Designing a minibinder against a Persicobacter DinB family protein

The target, a DinB family protein from Persicobacter: MKALFEDIFQYHLQFNEMIGQQLKENNLLQGQEMQLYCHLLNAHQIWNARILHQAATPLHQLLDIDACFALNEQNHRETQEILAQRNLEQTIIYDNSTGDLFHHSLREILFHISNHHTHHRGQIAFMLRQQNVQPLPTDYIFYKRAQQSA

The starting minibinder, 63 residues long: MSARIRYLIDEIEEAIQDLKYEFEQKEKYPKMDDIEEWDFKFNVSFDLNKIEILLQELKAALS

Modelled complex:
Amino acid sequence: MKALFEDIFQYHLQFNEMIGQQLKENNLLQGQEMQLYCHLLNAHQIWNARILHQAATPLHQLLDIDACFALNEQNHRETQEILAQRNLEQTIIYDNSTGDLFHHSLREILFHISNHHTHHRGQIAFMLRQQNVQPLPTDYIFYKRAQQSA
Amino acid sequence: MSARIRYLIDEIEEAIQDLKYEFEQKEKYPKMDDIEEWDFKFNVSFDLNKIEILLQELKAALS
Repeated sequence: MKALFEDIFQYHLQFNEMIGQQLKENNLLQGQEMQLYCHLLNAHQIWNARILHQAATPLHQLLDIDACFALNEQNHRETQEILAQRNLEQTIIYDNSTGDLFHHSLREILFHISNHHTHHRGQIAFMLRQQNVQPLPTDYIFYKRAQQSA
Repeated sequence: MSARIRYLIDEIEEAIQDLKYEFEQKEKYPKMDDIEEWDFKFNVSFDLNKIEILLQELKAALS
């Protein structure tokens, strides 16, 4: 189970990097695509902070692209450290912004983070097509196929 | 009816169902955290924009 999550979050690291490069190369840093890109990275950081009981950055609408690349790398390192040090069935207790208290297993939270990345990358891909930018393949199976070709 | 027109009509219908889903979720879970609230607002805007684009494509295909 941990090895699967390690591989899945490596996939998210690489595909977040690829999408960020597409936004930069096509000068799409001022629109909804960039807002959503910043959002998916900020949400990952907030979830990591909840797991680690650390201060999160505020939910931001926009970071510059270099800050987003740095955050993607930071989120990846923190998640891999969490995977190395913690039991997947560990209960994580956190509050939301309204003060309600929740508890979920680490496994459930990691799965939610992964789904959140995948959902929003699909939305970015749709918006790229509307800008006449061919989105790179985002499906996990294409990531696995590329590993076999190397 | 062409396959293109049928496709566009089906896509518009699906986008409307996605929009309805967003409001159903907001109604079911009215106290969202900041991430969930951001997601709701963005998804509604995204769905509305998608419907508008598909309608314009359908009009072009019928002209």

The site was largely helical. Target His39, His116 and His120 formed a polar centre, flanked by a hydrophobic patch of Ala43, Ile46 and Leu59 and by a surface running from Leu36 across Gln123, Phe126 and Met127 to Gln130. The binder laid its second helix along these features, while the preceding loop approached target Arg50 and Asn96.

All structures here, and all gains, losses and ties, were computed rather than measured. Each variant was built on the running best, and its mutations were carried forward only if it came out ahead.

1. Asp33Leu/Asp39Leu was predicted to come out far behind the running best, then the starting design. Binder Asp33 had formed a salt bridge with target Arg50, and binder Asp39 had hydrogen-bonded to the target's central histidines. Leucine can do neither, which may explain why no reliable binding arrangement emerged.

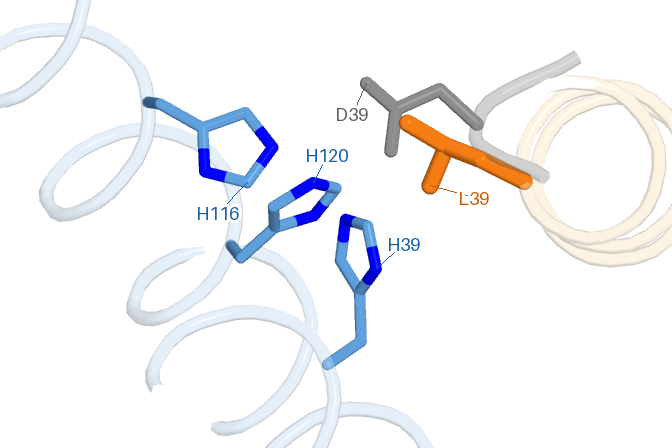
Asp39Leu beside target His39, His116 and His120, with the old side chain in gray, the new one in orange and target residues in blue. These views use one predicted model apiece and draw its polar contacts as dashes; some don't hold up in repeat predictions, and the text doesn't count them.

2. The modelled interaction between the target and the Ile35Gln/Phe46Tyr variant suffered badly, and the binder's placement became uncertain. Binder Ile35 had nestled against target Ala43, Ile46 and Leu59, and binder Phe46 against target Gln123 and Phe126. Both mutations added polar groups, which are probably costly to bury there.

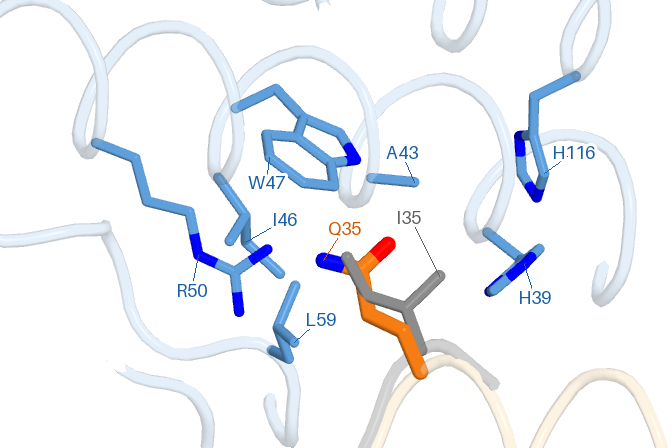
Ile35Gln among target residues including Ala43, Ile46, Trp47 and Leu59.

3. Note that Ile35Gly/Asp39Asn was expected to weaken the complex greatly. Glycine removed the side chain that had filled the target's hydrophobic patch, while asparagine offered the target histidines a similar shape without the negative charge. Either loss could have mattered, and there was no trustworthy structure to distinguish them.

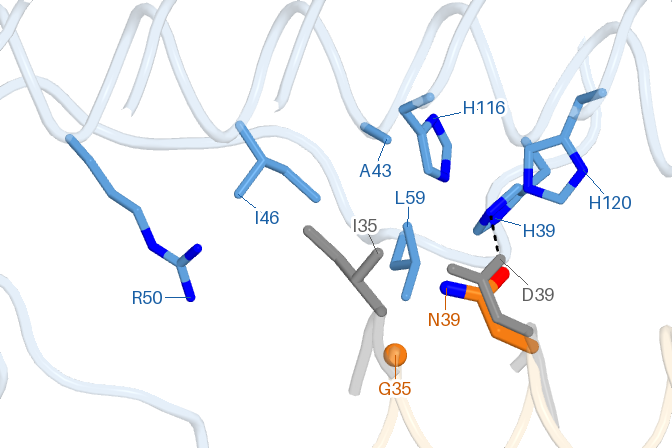
Ile35Gly/Asp39Asn with target Ala43, Ile46, Leu59 and the central histidines.

4. The Phe42Leu/Phe46Val form of the binder was predicted to grip the target about as tightly, and was not kept. Binder position 42 stayed on target Leu36 but traded Gln123 and Met127 for Gln35 and His39. Binder Val46 left target Phe126 and lay against Gln32, Leu36, Gln123 and Met127. Binder Trp38 lost some packing, while binder Asp34 and Asn49 gained hydrogen bonds, so rearrangement seems to have compensated for the smaller side chains.

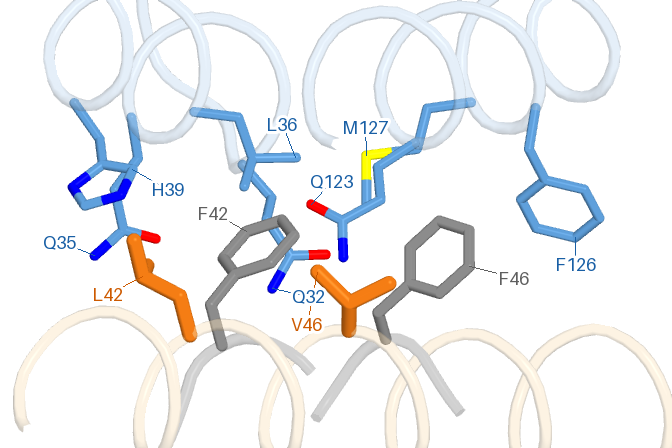
Phe42Leu/Phe46Val with target residues including Leu36, Gln123, Phe126 and Met127.

5. Once the binder acquired Asp33Gln/Ile35Phe, the computed complex was less stable. Binder Gln33 still touched target Asn96 but lost the salt bridge to Arg50. The bulkier binder Phe35 gave up target Ala43 and reached Trp47 and Arg50, while binder Trp38 came away from target Gln35 and Leu59. Lost charge pairing and crowding were both plausible causes.

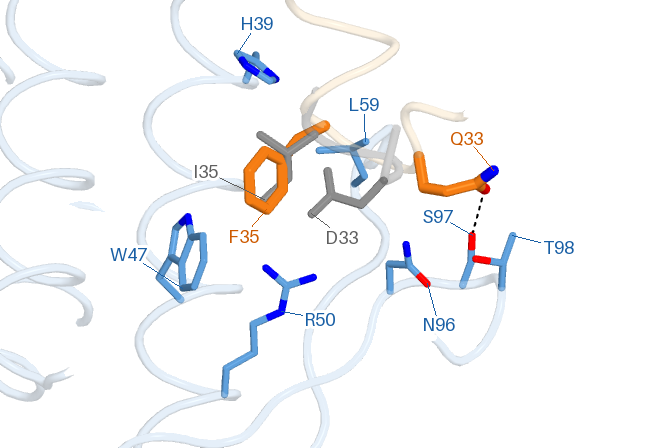
Asp33Gln/Ile35Phe with target residues including Trp47, Arg50, Leu59 and Asn96.

6. As far as predicted binding went, Asp39Gln/Glu57Leu was severely detrimental, leaving no dependable model of the complex. Binder Glu57 had made no lasting contact, so suspicion fell on position 39. Glutamine, longer than aspartate and uncharged, probably could not reproduce the hydrogen bonds to the target histidines.

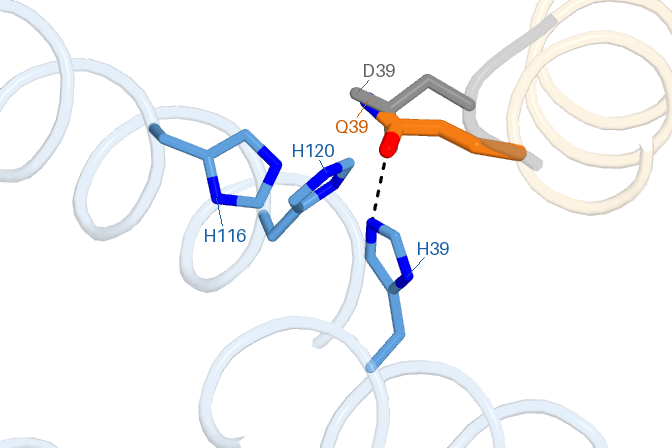
Asp39Gln beside target His39, His116 and His120.

7. Tyr29Asn/Asn49Asp was predicted to come out ahead, and it became the running best. Binder position 29 had no persistent contact before or after, and binder Asp49 only grazed target Gln32. Elsewhere, the backbone of binder Lys31 gained a hydrogen bond to target Asn96. The binder's loop may have settled more favorably, though neither mutation could be credited alone.

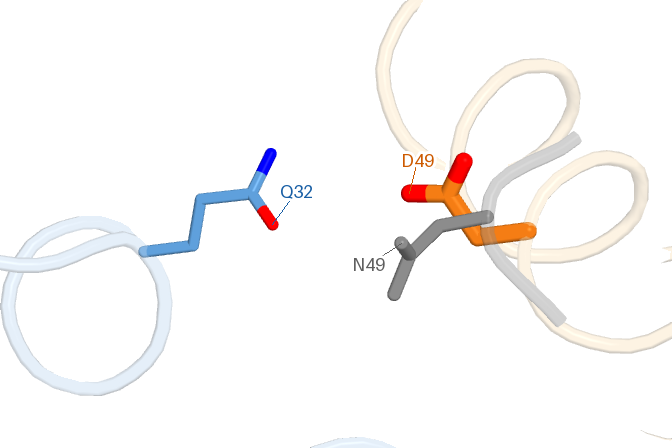
Asn49Asp near target Gln32.

8. The computed interaction between the target and the Trp38Phe/Asn43His variant suffered heavily. The smaller ring at binder position 38 kept target Leu36 and His39 but exchanged Leu59 for Gln35. Binder Asn43 had hydrogen-bonded to target His119 and Gln123, whereas histidine engaged only His119. Tryptophan's reach, asparagine's bridging amide or both apparently mattered.

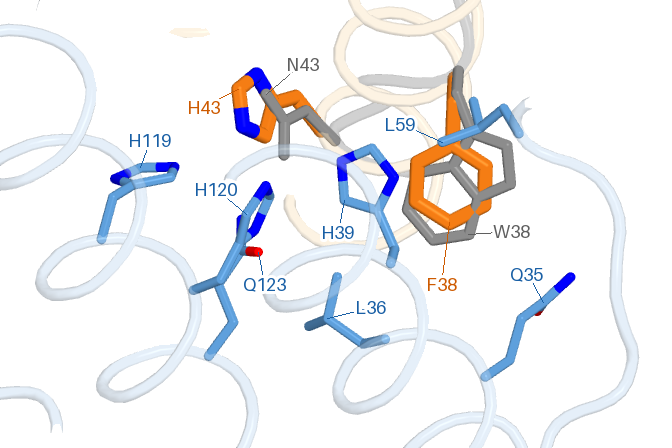
Trp38Phe/Asn43His with target residues including Leu36, Leu59, His119 and Gln123.

9. Note that Ser45Pro/Ala60Glu was expected to strengthen the complex, and both mutations joined the running best. Binder Ser45 had brushed target Gln32, but neither new residue held a contact. The hydrogen bond to target Asn96 passed from the backbone of binder Lys31 to that of Met32. Binder Asp34 took over from Asp33 in packing against target Asn96, and bonded to the backbone of target Ser97 while its own backbone let go. Proline often bends a helix and might have caused these shifts, but the contacts did not establish why the design improved.

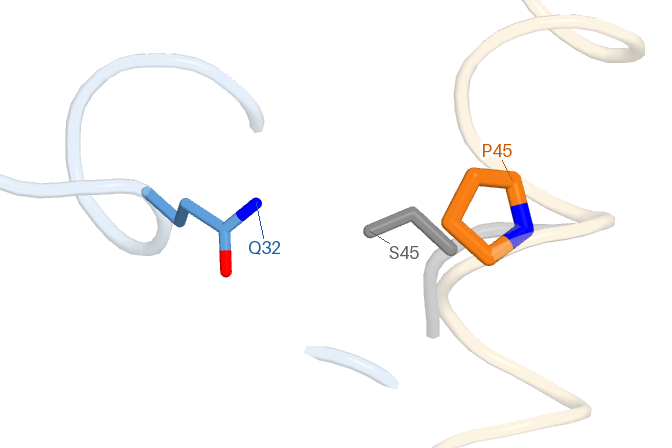
Ser45Pro near target Gln32.

10. The Gln17Ala/Lys20Ile form of the binder gripped the target about as tightly in the prediction, and was set aside. Both positions lay in the binder's first helix and engaged the target neither before nor after, consistent with the neutral result.

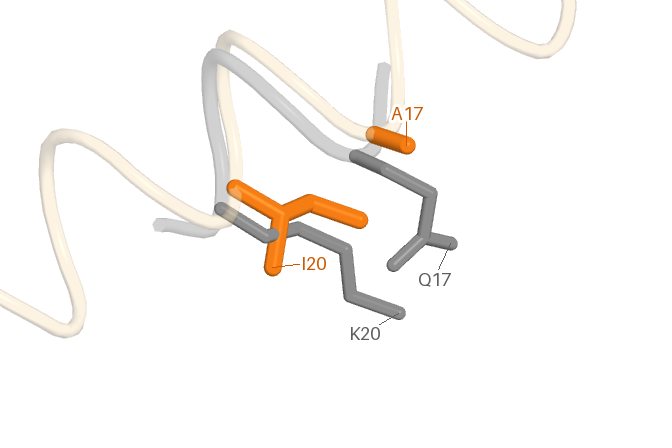
Gln17Ala/Lys20Ile, with no target residue near enough to draw.

11. With Asp33Gln/Leu54Gln in the binder, the modelled complex was less stable. Binder Gln33 touched target Asn96 and Thr98 and hydrogen-bonded to Ser97, and binder Gln54 leaned more fully on target Phe126. Binder Phe42 also gained packing. However, the salt bridge to target Arg50 vanished, as did the one from binder Lys31 to target Asp100 and the bond from binder Met32 to target Asn96. Together with variant 5, this suggested that neutral contacts were a poor substitute for the charge at binder position 33.

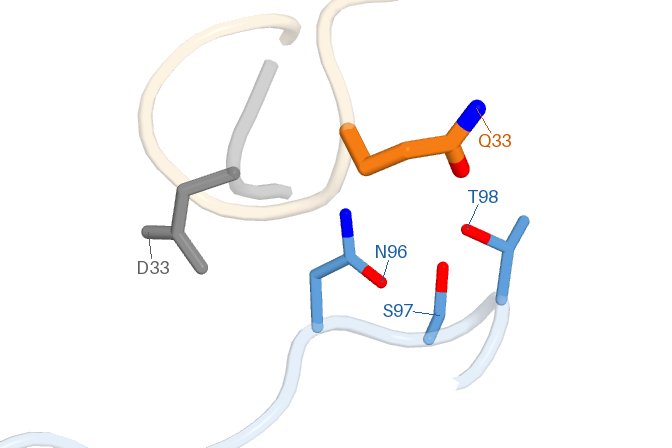
Asp33Gln beside target Asn96, Ser97 and Thr98, with the old binder laid onto the new pose.

12. For predicted binding, Asp33Val/Asp39Leu was highly detrimental, and the binder could not be placed with confidence. As in variant 1, hydrocarbon side chains replaced the carboxylates facing target Arg50 and the histidines, probably leaving those polar groups without partners.

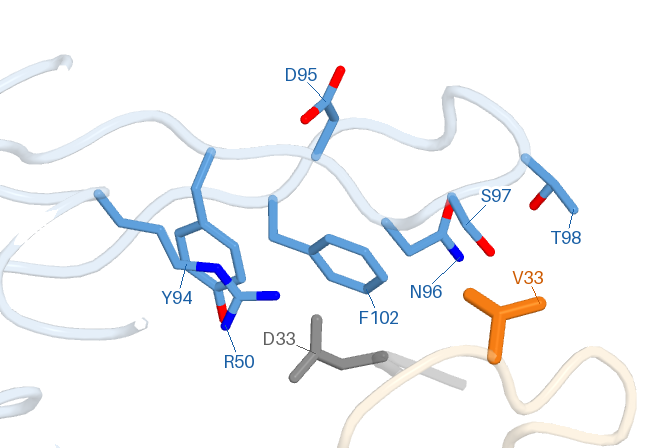
Asp33Val laid onto the earlier design's pose, near target residues including Arg50, Asn96 and Ser97.

13. Phe46Val/Ile53Ser was predicted to fall far behind the running best, with no convincing docked structure. Binder Phe46 had covered target Gln123, Phe126 and Met127, and binder Ile53 had rested on target Phe126 and Gln130. Valine at position 46 had been tolerated alongside Phe42Leu in variant 4, so the damage may have come from the small, polar serine, or from thinning both contacts with target Phe126 at once.

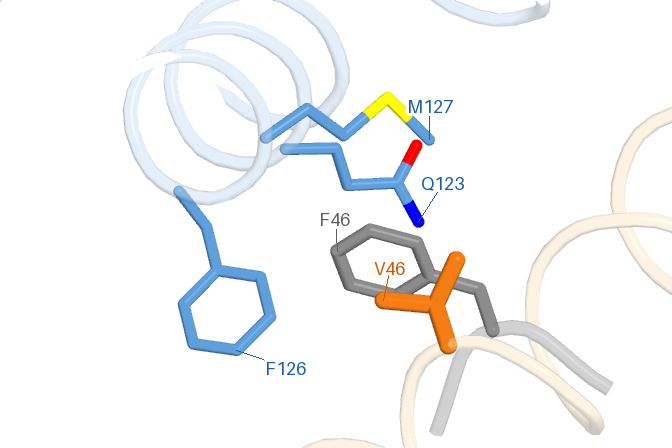
Phe46Val beside target Gln123, Phe126 and Met127.

14. The modelled interaction between the target and the Glu52Gly/Leu55Thr variant was essentially unaffected, so the running best stood. Although both positions belonged to the binder's second helix, neither the old nor the new residues were in sustained contact with the target.

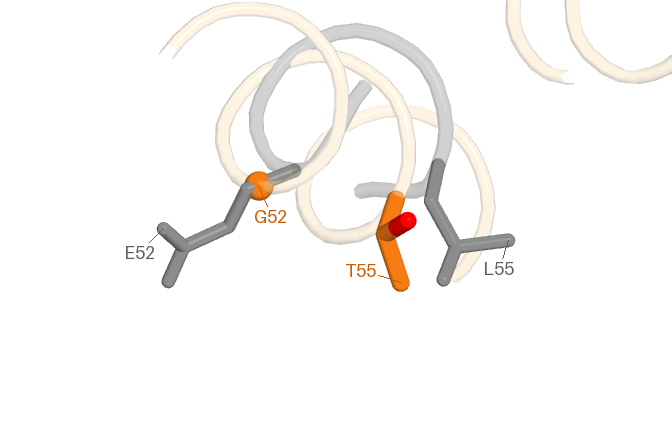
Glu52Gly/Leu55Thr, with no target residue close enough to show.

15. Note that Glu22Asp/Gln56Lys was expected to leave the complex much as it was, and it was not retained. These mutations, in the binder's first and second helices respectively, exchanged one polar residue for another without making or breaking a steady contact.

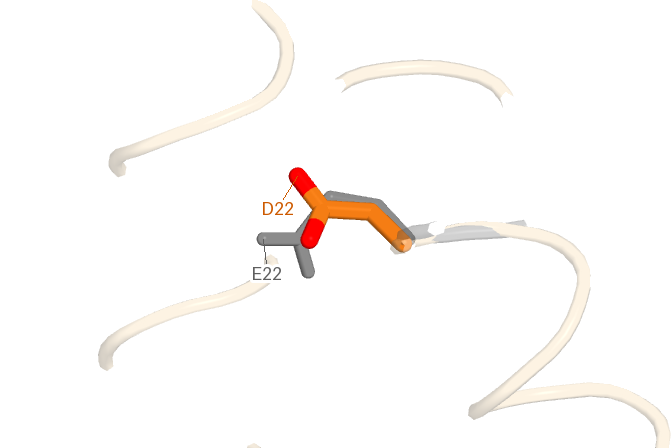
Glu22Asp, with no target residue within drawing distance.

16. The Met32Phe/Lys50Glu form of the binder was predicted to grip the target less tightly. Binder Phe32 kept the backbone hydrogen bond to target Asn96, and binder Glu50 still lay against target Phe126. Binder Asp34, however, lost its packing on target Asn96 and Ser97 and its bond to the Ser97 backbone. The new ring may have disturbed the binder's loop, although the charge reversal could also have contributed.

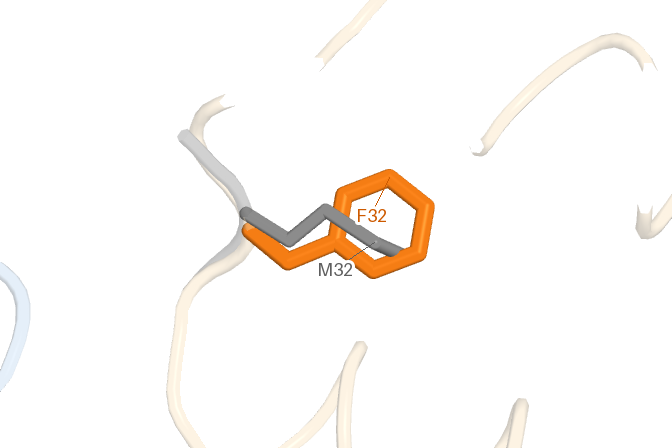
Met32Phe, with no target residue near enough to appear.

The best design overall was variant 9, which carried Tyr29Asn/Ser45Pro/Asn49Asp/Ala60Glu. It had a confidently modelled interface and was predicted to be far better than the start.

Its sequence: MSARIRYLIDEIEEAIQDLKYEFEQKEKNPKMDDIEEWDFKFNVPFDLDKIEILLQELKEALS

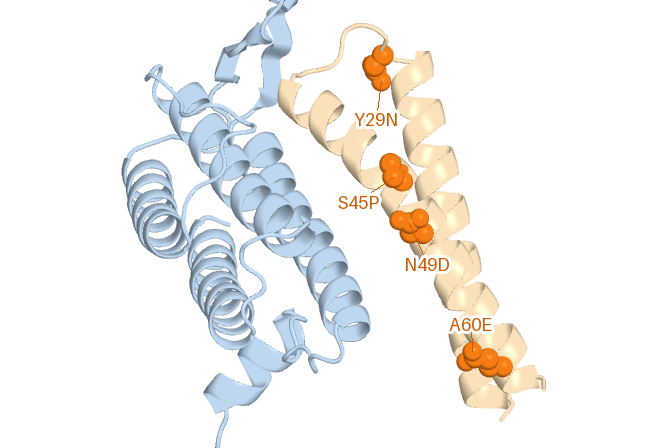
The whole final complex, with the target in pale blue, the binder in pale orange and side chains that differ from the start as orange spheres.

Against this target, the predictions favored short, acidic side chains at the polar sites: binder Asp39 for target His39, His116 and His120, and binder Asp33 for target Arg50. Every variant that replaced either fared worse, although each carried a second mutation. They also favored keeping binder Lys31, the Met32 backbone and Asp34 against target Asp100, Asn96 and Ser97, and a small amide at binder position 43 for target Gln123.

For packing, the predictions favored an aliphatic residue like binder Ile35 in the target's hydrophobic patch, and a broad ring like binder Trp38 spanning target Leu36, His39 and Leu59. Binder positions 42 and 46 accepted smaller hydrophobic residues together, while binder Lys50 and Ile53 supplied further cover for target Phe126. The changes to avoid were removing the key negative charges, making position 35 polar, tiny or bulky, and shrinking positions 46 and 53 together. The predicted gains came from mutations outside the main contacts, which left these anchors in place.